# Changing a minibinder against Transmembrane protein 256

The binder covered a mostly hydrophobic surface of Transmembrane protein 256 from jawed vertebrates (Gnathostomata), formed by helices rich in leucine and other nonpolar residues and edged by loops. All structures and binding effects described here were computed, and none should be taken as an experimental finding.

Target sequence: MAAVVFRRVAGLSGALAVGLGAYGAHGFRRSDRDEYLKELFETANKYHFLHSLALLGVPHCRKPLLAGSLLTSGMVMFCGALYYQAVTGDPVFTRAAPFGGTMLIVGWAAMAL

Starting binder, 63 residues: LSEEEKREFKEEIEDFLNNPEVQEELDAVEEFFAEEFGPEAGEEFRRSREELFSFLREVKKAL

Modelled complex:
């Protein structure tokens, strides 16, 4: 059960990361937004893609439900906040990004132990 | 979530909370942040970590 869910989430999330990366390189990079916002988008996209790949490993760990939940939720919170700020300029959700990052770190610990 | 999945999730959380290596590894991460990025970065990680573990305990109780 957990293996199927996280494999599907990883696949869908990874496809979205590729599409957003193409948008970032082709559309967003050519906009007149500040360089900081362009860098935020690229950082969000990098973490989004890396953690989409990490979810493929979740079915092989001892705590797949915990690790998968923390990595998925942390990815949404961390990457979502950065993507939102990059696209809109509004940092309202970026205050939650440190908590999202902590969720990712703890999720990796759950995979390891 | 099915009842079996709730029980599995609860067991995963319990095992994680009771594993002293978890706290040791996260202490090392906190120390790394404090050394590389300054004491405020270490404190932010510690605070977020405490909030997350408190949340995990509440999730375990609800399962």
């Amino acid at each position: 059960m957990a293996a199927v869910v996280f494999r599907r989430v990883a696949g869908l999330s990874g496809a979205l990361a590729v599409g957003l990366g193409a948008y970032g390189a082709h559309g967003f990079r050519r906009s007149d937004r500040d360089e900081y916002l362009k860098e935020l988008f690229e950082t969000a996209n990098k973490y989004h893609f890396l953690h989409s790949l990490a979810l493929l490993g979740v079915p092989h760990c001892r705590k797949p439900l915990l690790a998968g939940s923390l990595l998925t939720s942390g990815m949404v919170m961390f990457c979502g906040a950065l993507y939102y700020q990059a696209v809109t300029g509004d940092p309202v959700f970026t205050r939650a990004a440190p908590f999202g990052g902590t969720m990712l770190i703890v999720g990796w610990a759950a995979m390891a132990l | 979530l099915s009842e079996e999945e709730k029980r599995e999730f609860k067991e995963e959380i319990e095992d994680f909370l009771n594993n002293p290596e978890v706290q040791e590894e996260l202490d090392a991460v906190e120390e790394f942040f404090a050394e590389e990025f300054g004491p405020e970065a270490g404190e932010e990680f510690r605070r977020s970590r405490e909030e997350l573990f408190s949340f995990l305990r509440e999730v375990k109780k609800a399962l």

The binder's first helix lay against target K63, L65 and L66, with binder E12 hydrogen-bonding to the backbone of both leucines. Its second helix reached target I105, V106 and L113, and its third covered the stretch from P98 to V106. Each candidate was built from the template, the best design so far, and compared with it.

## E to R at position 21 and L to A at position 52

With both changes in place, the binder was predicted to underperform the template. Binder L52, in the third helix, had packed against target L70, F99, T102, M103 and V106, whereas alanine only grazed F99 and T102. In the second helix, R21 barely reached target L113, which E21 had packed against. Binder L26 also lost target V106, while binder E51 gained F99. Shrinking the leucine was the likelier cause, though the pairing left that unproven.

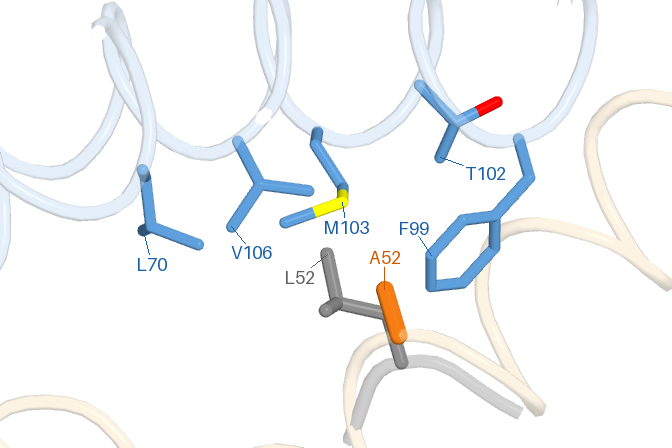
L to A at position 52 beside target L70, F99, T102, M103 and V106, with the old side chain gray, the new one orange and target residues blue. These views use one predicted model apiece and draw its polar contacts as dashes; the text counts only contacts that most of the models share.

## F to Y at position 16 and L to E at position 52

Predicted affinity fell sharply after these changes, and the candidate could not be placed reliably on the target. Binder F16, in the first helix, had sat among target K63, L66, V106, A109 and A110. Burying a hydroxyl there, or a charge at position 52, would mean shedding water without an obvious polar partner, so either change could have been responsible.

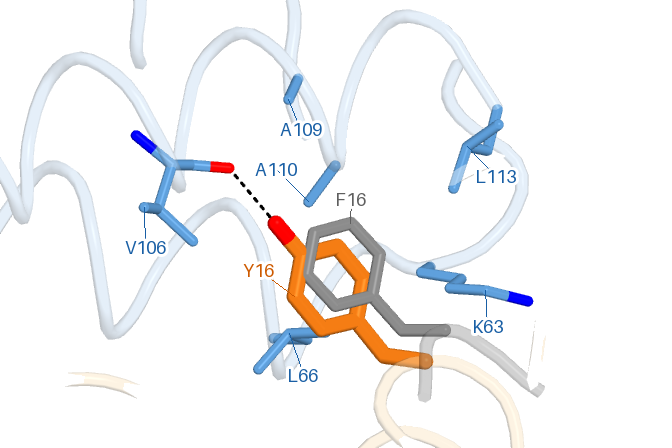
F to Y at position 16, with target K63, L66, V106, A109, A110 and L113.

## L to M at position 52

This candidate gave a predicted loss of affinity. Methionine still met target L70, F99, M103 and V106 but missed T102, and binder F53 lost V106. Hydrophobicity alone was apparently insufficient: branched leucine may have filled the site better than a flexible, unbranched chain.

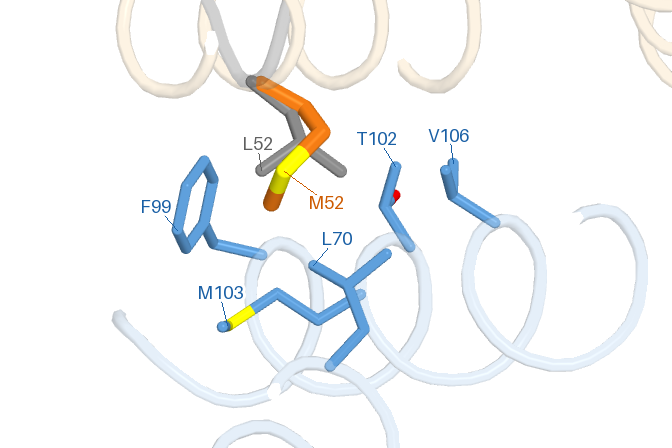
L to M at position 52, with target L70, F99, T102, M103 and V106.

## F to K at position 9

The modelled effect on binding was strongly unfavorable, and no dependable bound arrangement emerged. Binder F9, in the first helix, had covered target L65 and L66. Lysine probably failed because it replaced a broad nonpolar ring with a charged chain beside those leucines.

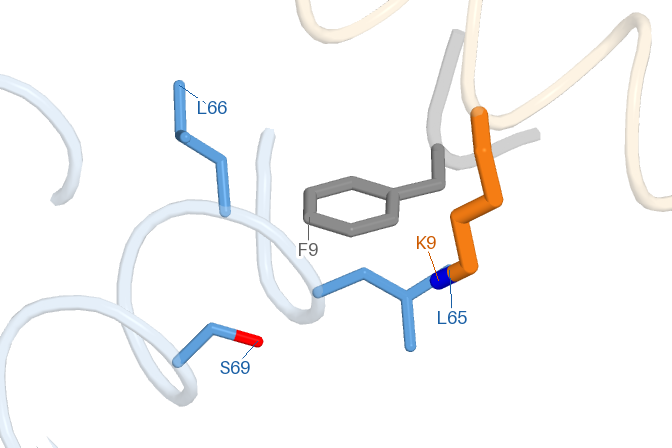
F to K at position 9, overlaid on the earlier design's pose, with target L65, L66 and S69.

## E to D at position 21 and E to D at position 44

The predicted outcome was no real change in binding. Both side chains became shorter but kept their charge. Binder D21 still packed against target L113, while D44, in the third helix, gave up the contact E44 had made with target P98. That contact seemed to matter little, and the template stayed.

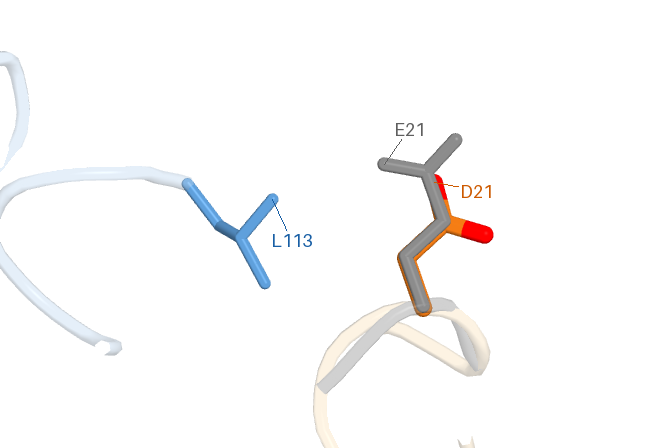
E to D at position 21, with target L113.

## E to Q at position 8 and E to R at position 21

With these changes, the binder was predicted to outbind the template, and both were carried forward. In the first helix, binder Q8 packed against target L65, which E8 had only brushed, while R21 kept the contact with target L113. A neutral amide may have settled beside leucine more easily than a carboxylate, but neither change was tested alone.

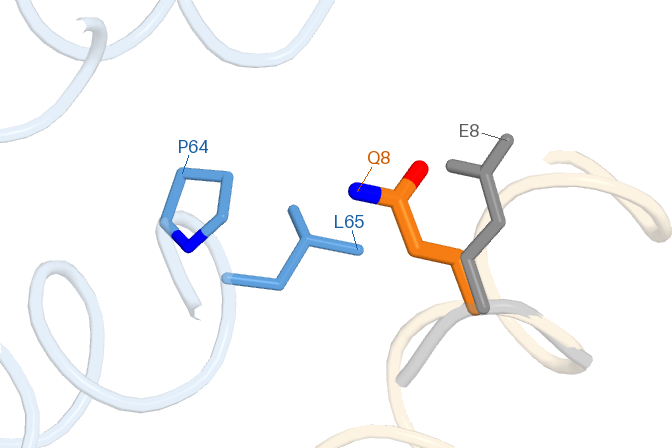
E to Q at position 8, with target P64 and L65.

## S to N at position 48

Computed affinity improved, and this candidate became the template. Binder residue 48, in the third helix, packed against target F99 and T102 both before and after. The larger asparagine perhaps fitted more snugly, but the contacts themselves did not explain the gain.

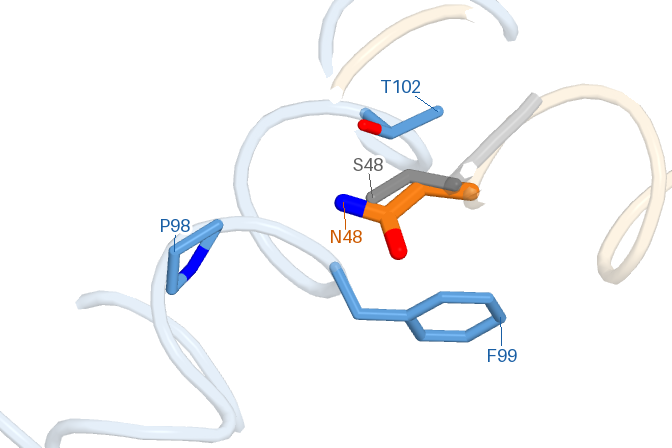
S to N at position 48, with target P98, F99 and T102.

## Q to D at position 23

This candidate was predicted to bind about as well as the template and was set aside. Neither side chain at this second-helix position touched the target steadily, which probably made the added charge harmless. Binder F53 lost target V106 without evident cost.

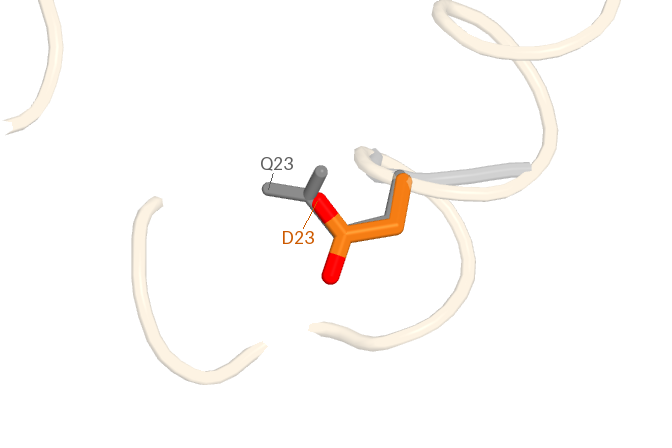
Q to D at position 23, with no target residue near enough to be drawn.

## F to I at position 16 and E to F at position 44

The computed effect on binding was severely unfavorable, leaving the binder's placement uncertain. Isoleucine may have been unable to span the site from target K63 to A110 as binder F16 had. A bulky ring at position 44, beside target P98, could also have interfered, so the blame could not be assigned.

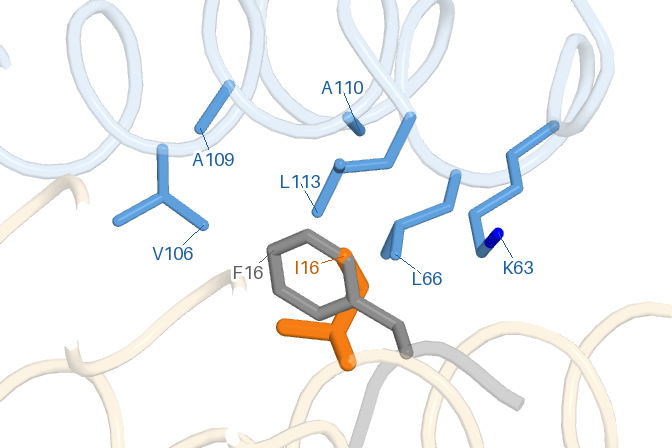
F to I at position 16, with target K63, L66, V106, A109, A110 and L113.

## L to M at position 1

The modelled outcome was a gain in binding, and the change was kept. At the binder's N-terminal loop, leucine had made no lasting contact, while methionine just brushed target L65. So faint a touch offered little explanation for the gain.

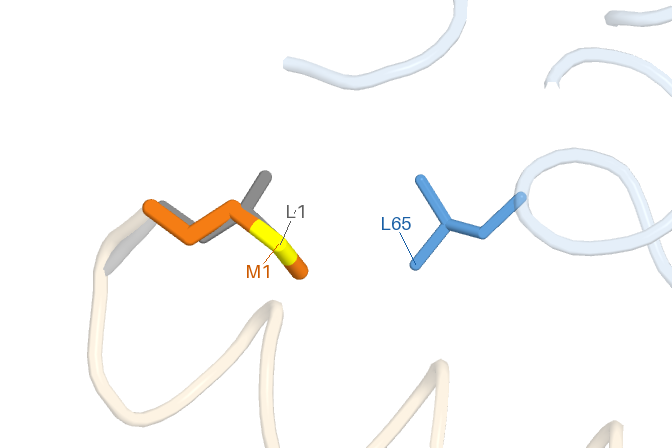
L to M at position 1, with target L65.

## L to M at position 52, on the updated template

With methionine in place, the binder was again predicted to fall short of the template. It retained target F99, M103 and V106 but this time lost L70. The same result in a different background strengthened the inference that leucine's shape suited this site.

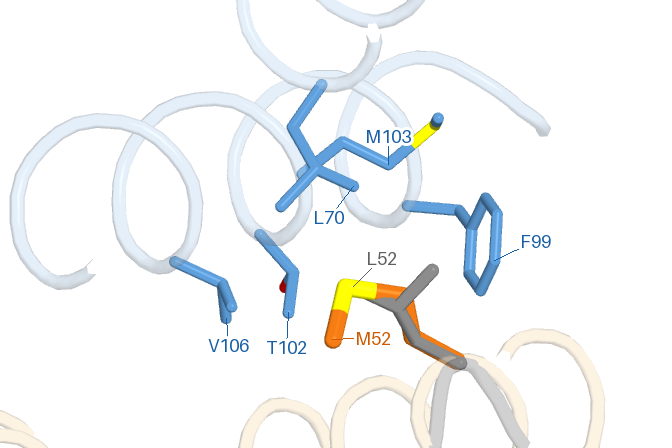
L to M at position 52, with target L70, F99, T102, M103 and V106.

## F to M at position 55

Predicted affinity was essentially unchanged, so the template stayed. In the third helix, binder M55 packed against target F99, whereas F55 had had no steady target contact. Binder E51 reached F99 too. Extra contacts therefore did not guarantee a better prediction.

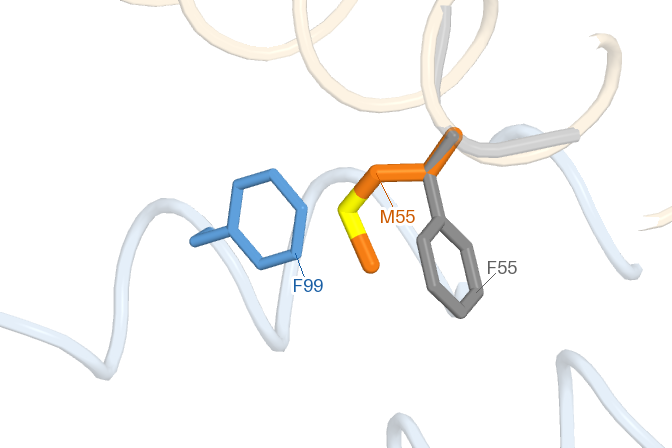
F to M at position 55, with target F99.

## F to M at position 9 and V to M at position 29

This candidate came out level with the template in predicted affinity and was not kept. Binder M9 covered target L65 and L66 as phenylalanine had, and M29, in the second helix, took over valine's contact with target I105. Unlike lysine, methionine kept position 9 nonpolar, suggesting that a ring was not essential.

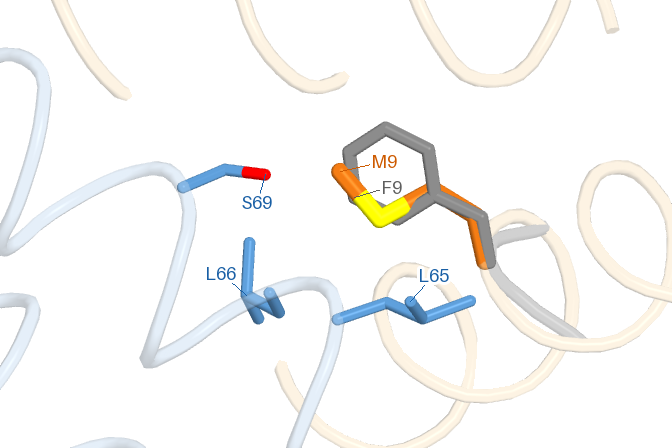
F to M at position 9, with target L65, L66 and S69.

## E to M at position 44

The modelled effect on binding was negligible, and the template stood. Binder M44 packed against target P98 just as glutamate had. Together with the earlier aspartate, this suggested that charge mattered little here.

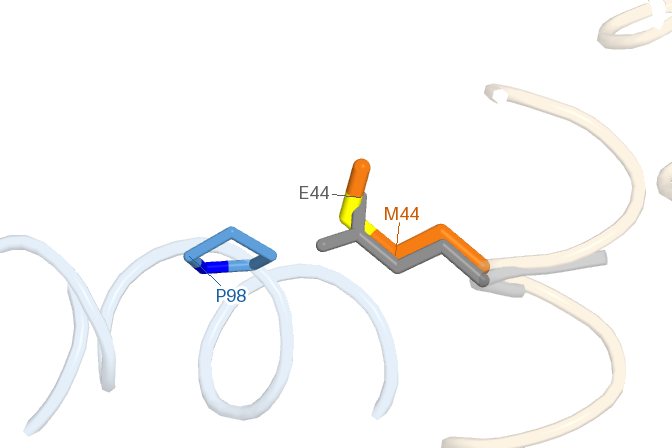
E to M at position 44, with target P98.

## E to L at position 25 and F to Y at position 37

The predicted outcome was stronger binding, and both second-helix changes were carried forward. Binder E25 had only skimmed target L113, whereas L25 packed against target A109, a good nonpolar match. Residue 37 made no steady target contact in either form, and binder E51 gained target F99. The leucine was the more plausible contributor, although it was never tested alone.

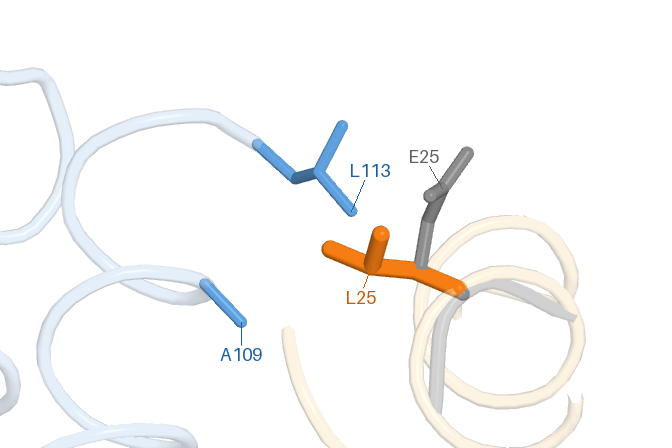
E to L at position 25, with target A109 and L113.

## F to Y at position 9 and F to Y at position 45

With both tyrosines, the binder was predicted to match the template, which was retained. Binder Y9 kept target L65 and L66 and added a hydrogen bond to S69. In the third helix, Y45 preserved phenylalanine's packing on target T102 and I105, and binder L56 gained target L66. The hydrogen bond may merely have repaid the cost of removing water from the hydroxyl.

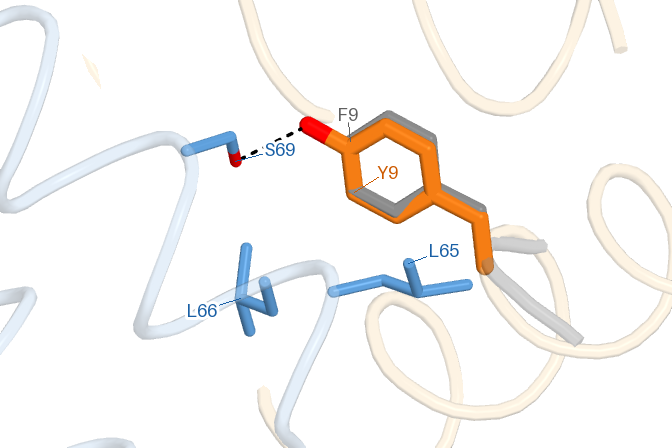
F to Y at position 9, with target L65, L66 and S69.

## The final design

The best design overall combined binder M1, Q8, R21, L25, Y37 and N48.

Final sequence: MSEEEKRQFKEEIEDFLNNPRVQELLDAVEEFFAEEYGPEAGEEFRRNREELFSFLREVKKAL

It was predicted to bind far better than the starting design, with a confidently modelled interface. Binder D15 formed a salt bridge with target K63, while binder M1 and Y37 made no firm target contact.

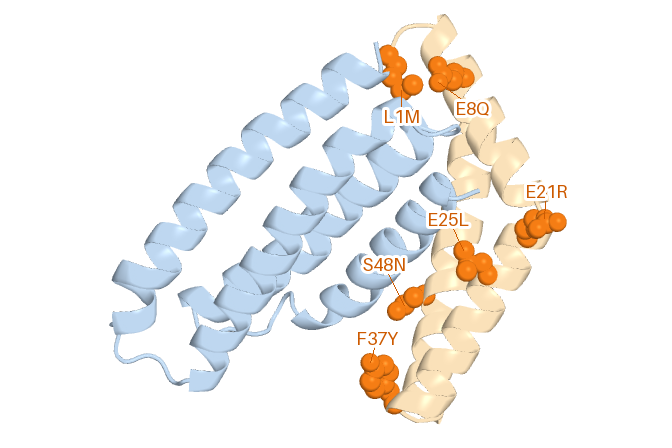
The final complex, with the target pale blue, the binder pale orange and side chains that differ from the start as orange spheres.

## What this target wants from a binder

The predictions favored a hydrophobic core at binder positions 9, 16 and 52. Position 9 needed a sizeable uncharged side chain over target L65 and L66, with phenylalanine, methionine and tyrosine all tolerated. Position 52 preferred leucine against target L70, F99 and M103. Phenylalanine was the safest choice at position 16, between target L66 and A110, although its replacements were only tried alongside other changes.

Around that core, the favored design kept binder E12 on the backbone of target L65 and L66 and had neutral amides at positions 8 and 48, arginine at 21 and leucine at 25. Of these changes, only N48 was tested alone. The predictions argued against lysine at position 9 and methionine at 52 and, less directly, against shrinking or charging position 52 or replacing F16.